# Nanobody mutations against a bacterial EthD domain-containing protein

The target is a bacterial EthD domain-containing protein.

Target sequence: MFTLITTVRKNPDVSREDFREFMELVYGPIYAELPQIQEYIHYYVSDQTLGLENQQIDAIVRISFQSREEMHDALQSGSYKQAQEMRRRYMGSTPTGIHSVVVEKTVKFV

Starting nanobody, numbered sequentially along the chain: QWQLVESGGGLVQAGGSLRLSCTASGFGGRPDYMGWYRQTAGNEREWVAFILRSGNENYADSVKGRFTISRDNAKNTVYLQMNSLKPEDTAVYYCATSDKRYSLYPKNPLYWGQGTPVTVSS

In silico complex, binder last:
């Protein structure tokens, strides 16, 4: 299992409603149809803060592949390349709008 | 229960124009998302343009400046005005929609029309 966690910030000129509509109805379905995907989840971040600072993150994405090799295969697909083209209007590139980390270890306590 | 019917395809010379239309029926109210995709034999379906509920228009780089998407919400219809057509635009064009109200399972599928063929001769 090869898992990425990605934080996403929308572009400032895009409304929250348009960003979420794009993510849920356009962007997400493209990824969900890729045969290499084992798990794909969007968390849409509330305006409410639980701490002293607002992170201004608009979504968190969890995506899992069977292996790193299958992720590389998915990244070569026309569908993935098209999704990357589409998203430029809605979210920034790394490091300002999209930041991904590879999950090394998962521990579930409950 | 959801039906999408495309029309307006045909044969046209390079440099010409076509207007595609797609009417959605069976939806309660208007669809959230409407878009156009195209497919050539042996290749993946690729997106062309989509329009959000807000009216925000989005285009693939390959058609930007030549194609215009629009919608008539009273008719549940989306249009694709295709100008300055090139032989590379030859494909079967599909209308697509997505509607979260019916996403009861792990996937939120796109709903597709039957397609309308477009041929651009050199």

Every structure and binding outcome here is computed rather than measured.

## Leu52→Phe

Leu52, in the binder's CDR2 loop, rests against target Asp18, Glu21 and Tyr90. What does an aromatic ring do here?

Prediction: Binding is expected to stay about the same, so the starting design remains the running best. Phe52 keeps target Glu21 and shifts toward Phe22, Leu25 and Val26, while binder Arg53 and Ser54 lose hydrogen bonds. These gains and losses may cancel.

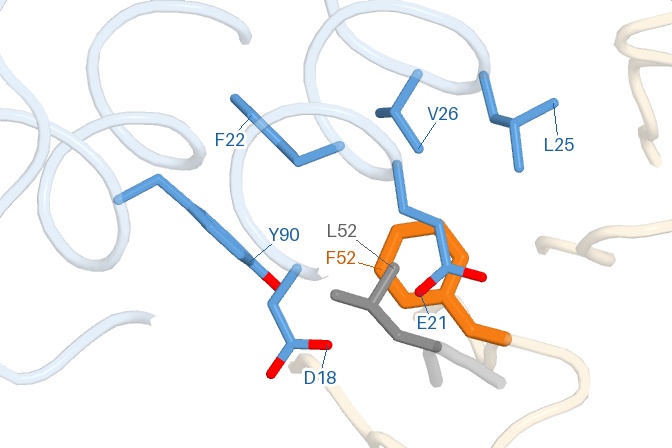
Leu52→Phe, with the old side chain gray, the new one orange, and target Asp18, Glu21, Phe22, Leu25, Val26 and Tyr90 blue. The close-ups each come from a single predicted structure, whose polar contacts are dashed; the text follows the consensus of the predictions, so the two can differ.

## Phe50→Trp

In CDR2, Phe50 meets a hydrophobic patch formed by target Phe22, Val26, Met86 and Tyr90. How does a larger ring fare?

Prediction: The mutation is predicted to impair binding. The mutant cannot be placed reliably on the target, perhaps because tryptophan needs more room than the patch offers.

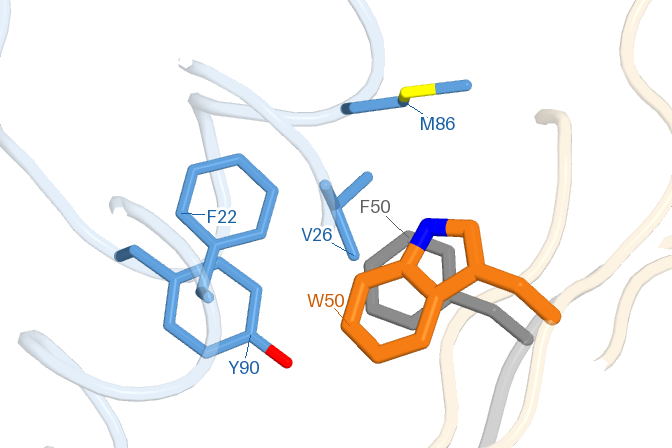
Phe50→Trp with target Phe22, Val26, Met86 and Tyr90.

## Ser54→Ile

Ser54 of CDR2 hydrogen-bonds to target Asp18. What happens with isoleucine in its place?

Prediction: Modelled binding is severely impaired, and no convincing bound arrangement emerges. A bulky, nonpolar side chain is probably a poor substitute for a hydroxyl beside a carboxylate.

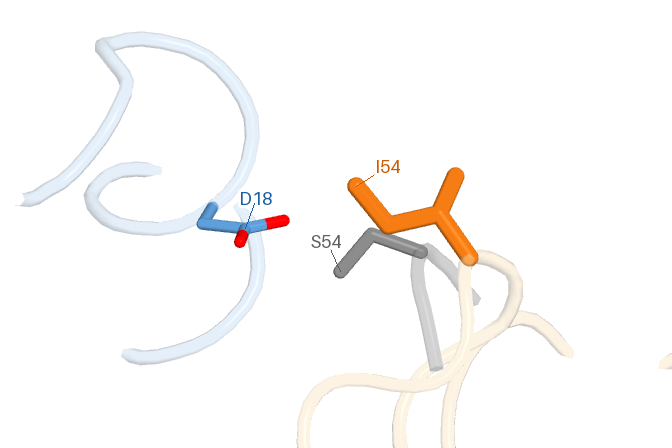
Ser54→Ile overlaid on the earlier design's pose, with target Asp18.

## Glu57→Thr and Leu110→Phe

The backbone of CDR2's Glu57 hydrogen-bonds to target Arg89, while Leu110 in CDR3 lies against target Pro29. What comes of changing both?

Prediction: The pair is predicted to improve binding greatly, making this mutant the running best. Thr57 keeps the backbone bond, Phe110 only grazes target Glu33, and binder Ser54 gains hydrogen bonds to target Glu21. The contacts do not readily explain so large a gain, and neither mutation can be credited alone.

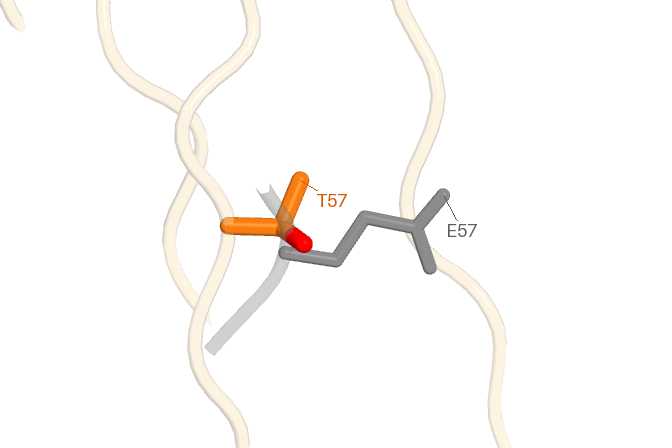
The Glu57→Thr site, with no target residue near enough to draw.

## Pro109→Tyr

Pro109 in CDR3 touches target Glu33. How does tyrosine compare?

Prediction: Tyrosine is predicted to improve binding and joins the running best. It lies across target Pro29, Ala32 and Glu33, and its backbone hydrogen-bonds to Glu33. The benefit need not come from the ring, since removing proline's backbone constraint may itself let the loop settle better.

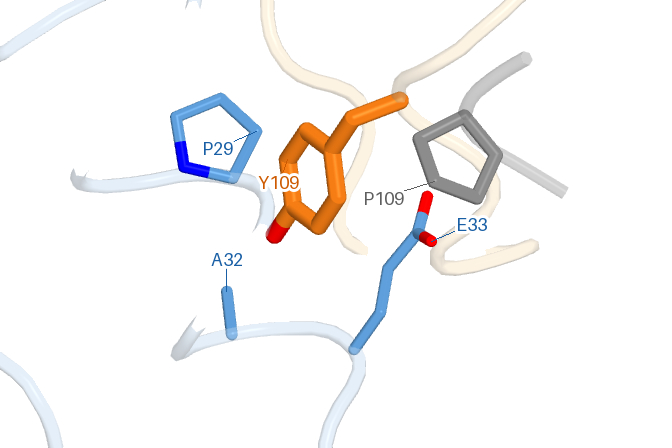
Pro109→Tyr with target Pro29, Ala32 and Glu33.

## Thr57→Arg

Binder Thr57 holds target Arg89 through a backbone hydrogen bond. Does a positive side chain make a difference?

Prediction: Computed binding hardly changes, and threonine stays. Arg57 makes the same bond, as glutamate and threonine do, suggesting that this contact depends little on the side chain.

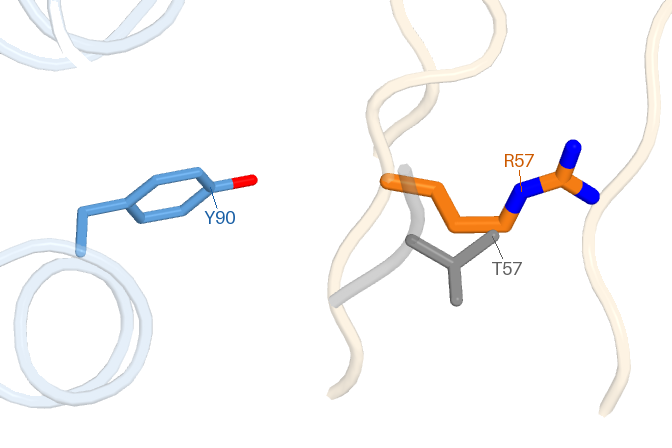
Thr57→Arg with target Tyr90.

## Ser98→Glu

Ser98 in CDR3 hydrogen-bonds to the backbone of target Leu25. What does a longer, acidic residue do?

Prediction: Glutamate is predicted to impair binding. It merely brushes target Leu25 and Pro29, and the hydrogen bond disappears. The site likely suits a short hydrogen-bond donor, a role glutamate cannot fill.

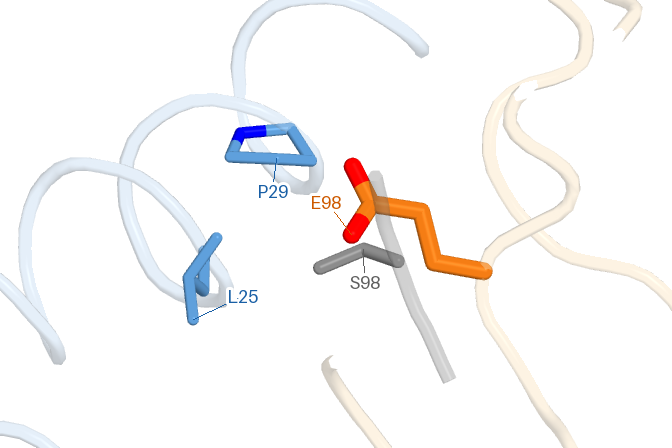
Ser98→Glu with target Leu25 and Pro29.

## Phe50→Met

Binder Phe50 sits against target Phe22, Val26, Met86 and Tyr90. What if a flexible hydrophobic chain replaces the ring?

Prediction: Modelled binding improves, and Met50 enters the running best. It keeps three of those partners, while the fourth, target Met86, now meets Tyr37 of the binder's framework. Methionine may adapt to the patch more easily than the rigid rings of phenylalanine or tryptophan.

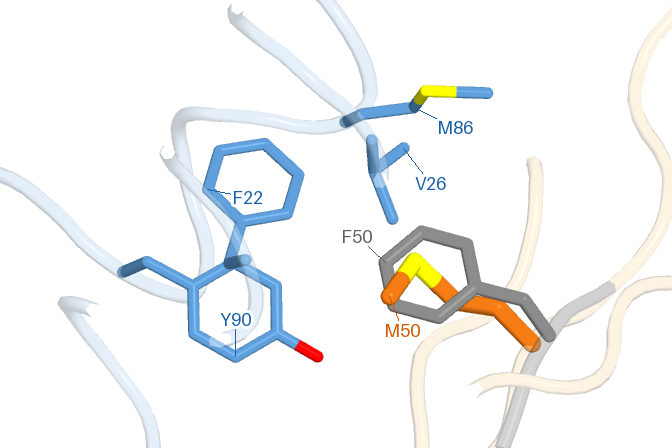
Phe50→Met with target Phe22, Val26, Met86 and Tyr90.

## Leu52→Lys

Binder Leu52 contacts target Tyr90 and two acidic target residues, Asp18 and Glu21. How does lysine fare among them?

Prediction: This change is predicted to impair binding sharply, and it yields no dependable model of the complex. Since leucine and phenylalanine are both accommodated, the cost of partly burying a charge may outweigh any attraction to the acids.

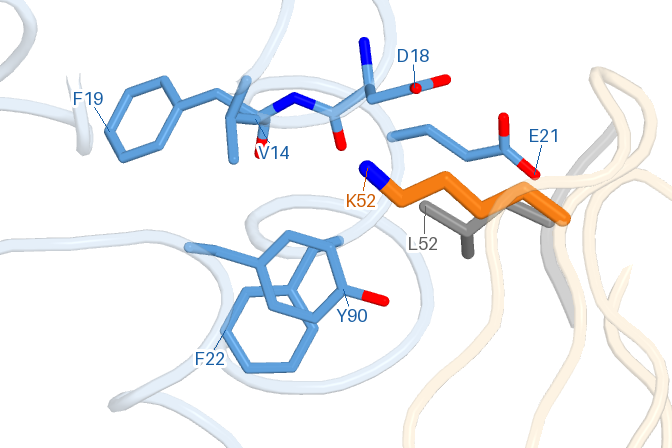
Leu52→Lys overlaid on the earlier design's pose, with target residues including Asp18, Glu21, Phe22 and Tyr90.

## Met50→Phe and Asn58→Glu

Binder Met50 touches target Phe22, Val26 and Tyr90. Asn58, also in CDR2, hydrogen-bonds to the backbone of target Met86 and leans on Arg89 and Tyr90. What is the combined effect of replacing them?

Prediction: Together the mutations are predicted to impair binding. Glu58 forms a salt bridge with target Arg89 but lacks the backbone bond, and Phe50 trades target Tyr90 for Met86. Undoing the methionine gain could account for the decline, so glutamate's own effect is unclear.

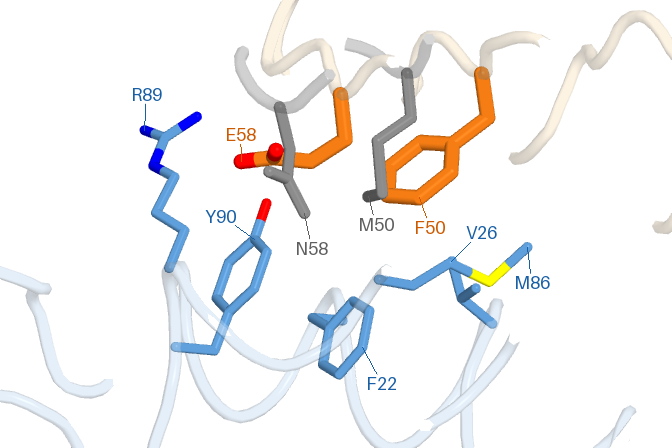
Met50→Phe and Asn58→Glu with target Phe22, Val26, Met86, Arg89 and Tyr90.

## Asn58→Phe

Binder Asn58 lies beside target Arg89 and Tyr90 while bonding to the Met86 backbone. How does a ring suit these neighbors?

Prediction: Expected binding is heavily impaired, with no trustworthy placement on the target. Phenylalanine's side chain cannot supply the hydrogen bond, and its bulk may add to the problem.

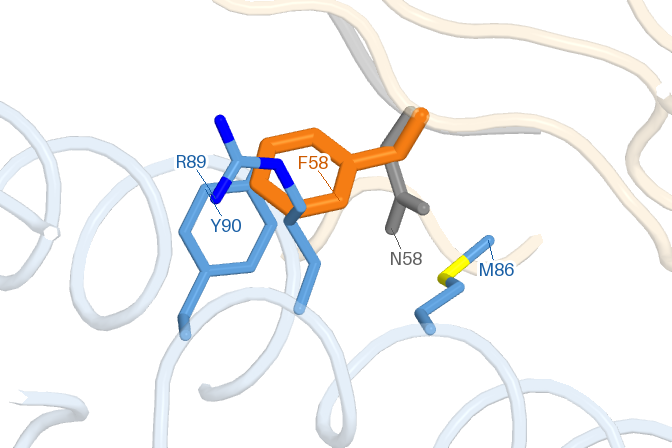
Asn58→Phe overlaid on the earlier design's pose, with target Met86, Arg89 and Tyr90.

## Ser98→Arg and Lys107→Leu

In CDR3, Ser98 bonds to the backbone of target Leu25, and Lys107 just reaches target Glu33. What follows when both change?

Prediction: The double mutation is predicted to impair binding badly. Arg98 rests on target Leu25 and Pro29 without serine's hydrogen bond, and Leu107 makes no lasting contact. The earlier glutamate result points toward position 98, though this mutant cannot separate the two effects.

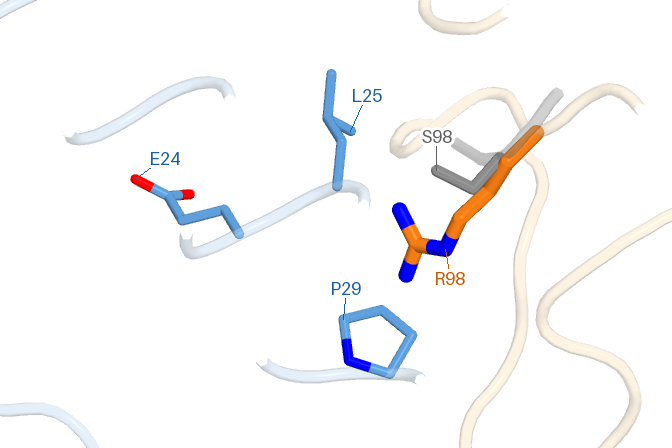
Ser98→Arg with target Glu24, Leu25 and Pro29.

## Tyr109→Asn

Binder Tyr109 spans target Pro29, Ala32 and Glu33. What happens with a smaller, polar residue?

Prediction: Binding is predicted to hold steady, and tyrosine is retained. Asn109 touches target Pro29 and makes a backbone hydrogen bond to Glu33, so the ring's broader coverage appears dispensable.

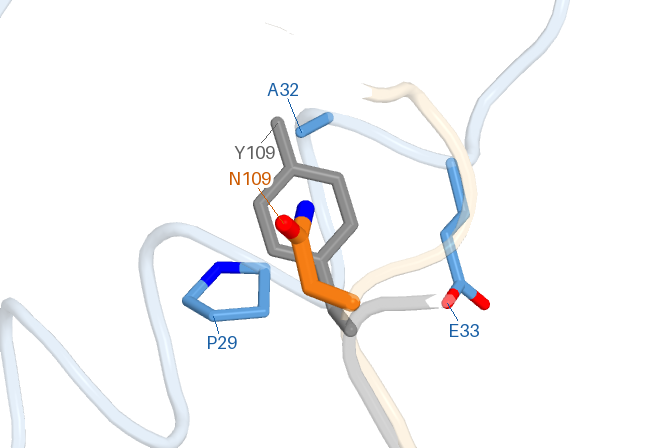
Tyr109→Asn with target Pro29, Ala32 and Glu33.

## Tyr109→Arg

The running best still has Tyr109 against target Pro29, Ala32 and Glu33. What about a long, positive side chain?

Prediction: Modelled binding is essentially unchanged, and tyrosine stays. Arg109 has no persistent target contact, which supports the idea that the earlier gain here comes mainly from removing proline.

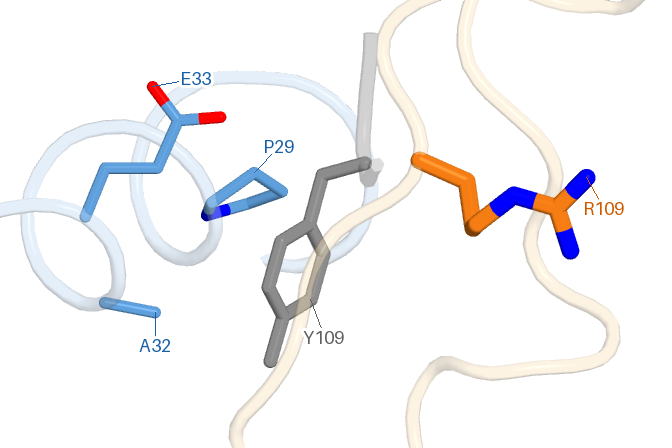
Tyr109→Arg with target Pro29, Ala32 and Glu33.

## Phe110→Arg

In the running best, Phe110 nestles against target Val26, Pro29, Ile30 and Glu33. How does arginine suit this mixed surface?

Prediction: The swap is predicted to leave binding about level, so phenylalanine remains. Arg110 gives up target Val26 and Ile30 but adds a salt bridge and a backbone hydrogen bond to Glu33. Polar interactions plausibly compensate for the lost hydrophobic packing.

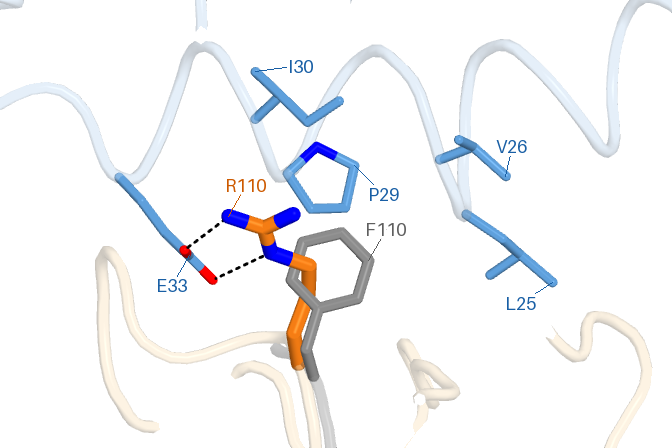
Phe110→Arg with target Leu25, Val26, Pro29, Ile30 and Glu33.

## Asn56→Phe

Asn56 of CDR2 touches target Asp18 and Tyr90, hydrogen-bonding to the latter. What does phenylalanine do here?

Prediction: Little changes in computed binding, and asparagine is kept. Phe56 loses the hydrogen bond but spreads over target Val14, Asp18, Arg89 and Tyr90, which may be an even trade.

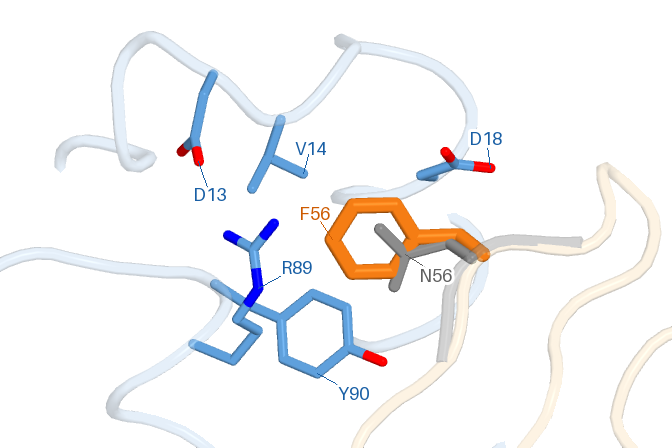
Asn56→Phe with target Asp13, Val14, Asp18, Arg89 and Tyr90.

## Ser98→Phe

Binder Ser98 bonds to the backbone of Leu25, a hydrophobic target residue. How does a hydrophobic replacement fare?

Prediction: Phenylalanine is predicted to impair binding greatly. It contacts target Leu25 and Pro29, but the hydrogen bond is gone and binder Tyr33 loses Leu25. Both losses recur in the glutamate and arginine mutants, suggesting that larger residues here also disturb neighboring contacts.

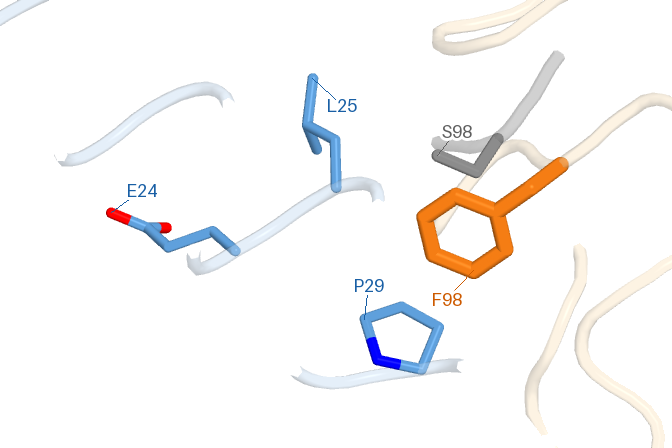
Ser98→Phe with target Glu24, Leu25 and Pro29.

## Asn58→Val

Binder Asn58 bonds to the backbone of target Met86 and touches Arg89 and Tyr90. What does a compact, nonpolar residue change?

Prediction: Modelled binding is strongly impaired. Val58 still meets target Arg89 and Tyr90, but the hydrogen bond is lost, as is the contact between binder Tyr37 and target Met86. With small and large hydrophobic residues both faring poorly, asparagine's polar amide is probably what matters.

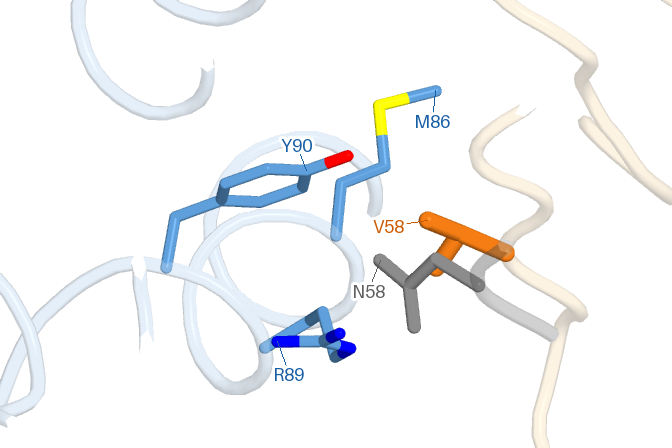
Asn58→Val with target Met86, Arg89 and Tyr90.

## Leu52→Phe and Tyr109→Lys

Binder Leu52 meets target Asp18, Glu21 and Tyr90, while binder Tyr109 covers target Pro29, Ala32 and Glu33. How do these two mutations behave together?

Prediction: The combination is predicted to impair binding. Phe52 again shifts toward target Phe22, Leu25 and Val26, and binder Arg53 loses its backbone bond to target Glu21. Lys109 no longer reaches target Glu33. Individually tolerable losses may add up, but lysine is never tested alone here, so the cause is uncertain.

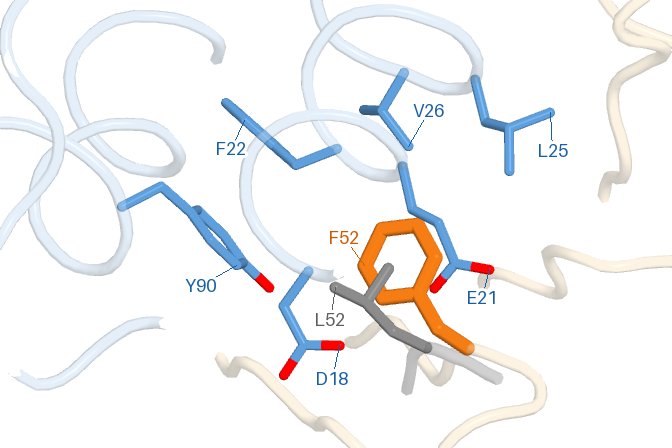
Leu52→Phe with target Asp18, Glu21, Phe22, Leu25, Val26 and Tyr90.

## Glu57→Thr, Leu110→Phe, Pro109→Tyr and Phe50→Met together

The overall best design carries these four mutations. It has a confidently modelled interface and is predicted to bind far better than the starting nanobody.

Final sequence: QWQLVESGGGLVQAGGSLRLSCTASGFGGRPDYMGWYRQTAGNEREWVAMILRSGNTNYADSVKGRFTISRDNAKNTVYLQMNSLKPEDTAVYYCATSDKRYSLYPKNYFYWGQGTPVTVSS

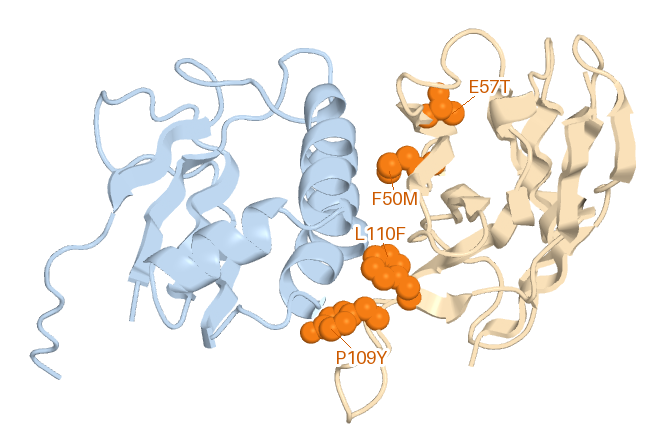
The whole final complex, with the target pale blue, the binder pale orange and the side chains that differ from the start as orange spheres.

## What this target wants from a binder

The predictions favor a binder that covers the hydrophobic helical surface around target Phe22, Leu25, Val26, Met86 and Tyr90 while making well-placed polar contacts. At binder position 50, flexible methionine does better than phenylalanine, and tryptophan does worse. Position 52 favors a hydrophobic residue such as leucine over lysine, despite the nearby acids. Binder Tyr33, Tyr37 and Trp47 add packing, while Asp61 and Lys100 form salt bridges with target Arg88 and Glu24 respectively, though no mutant tests their importance.

The models also favor keeping three small polar binder residues: Ser54 for target Asp18, Asn58 for the backbone of target Met86, and Ser98 for the backbone of target Leu25. Every mutant that replaces one is predicted to bind worse, and hydrophobic replacements are especially costly.

Elsewhere on the binder, the predictions allow more freedom. Position 56 accepts asparagine or phenylalanine, and position 57 contacts the target through its backbone. Position 110 can use either aromatic packing or a salt bridge to target Glu33. At position 109, tyrosine, asparagine and arginine fare alike, and proline appears to be the residue to avoid.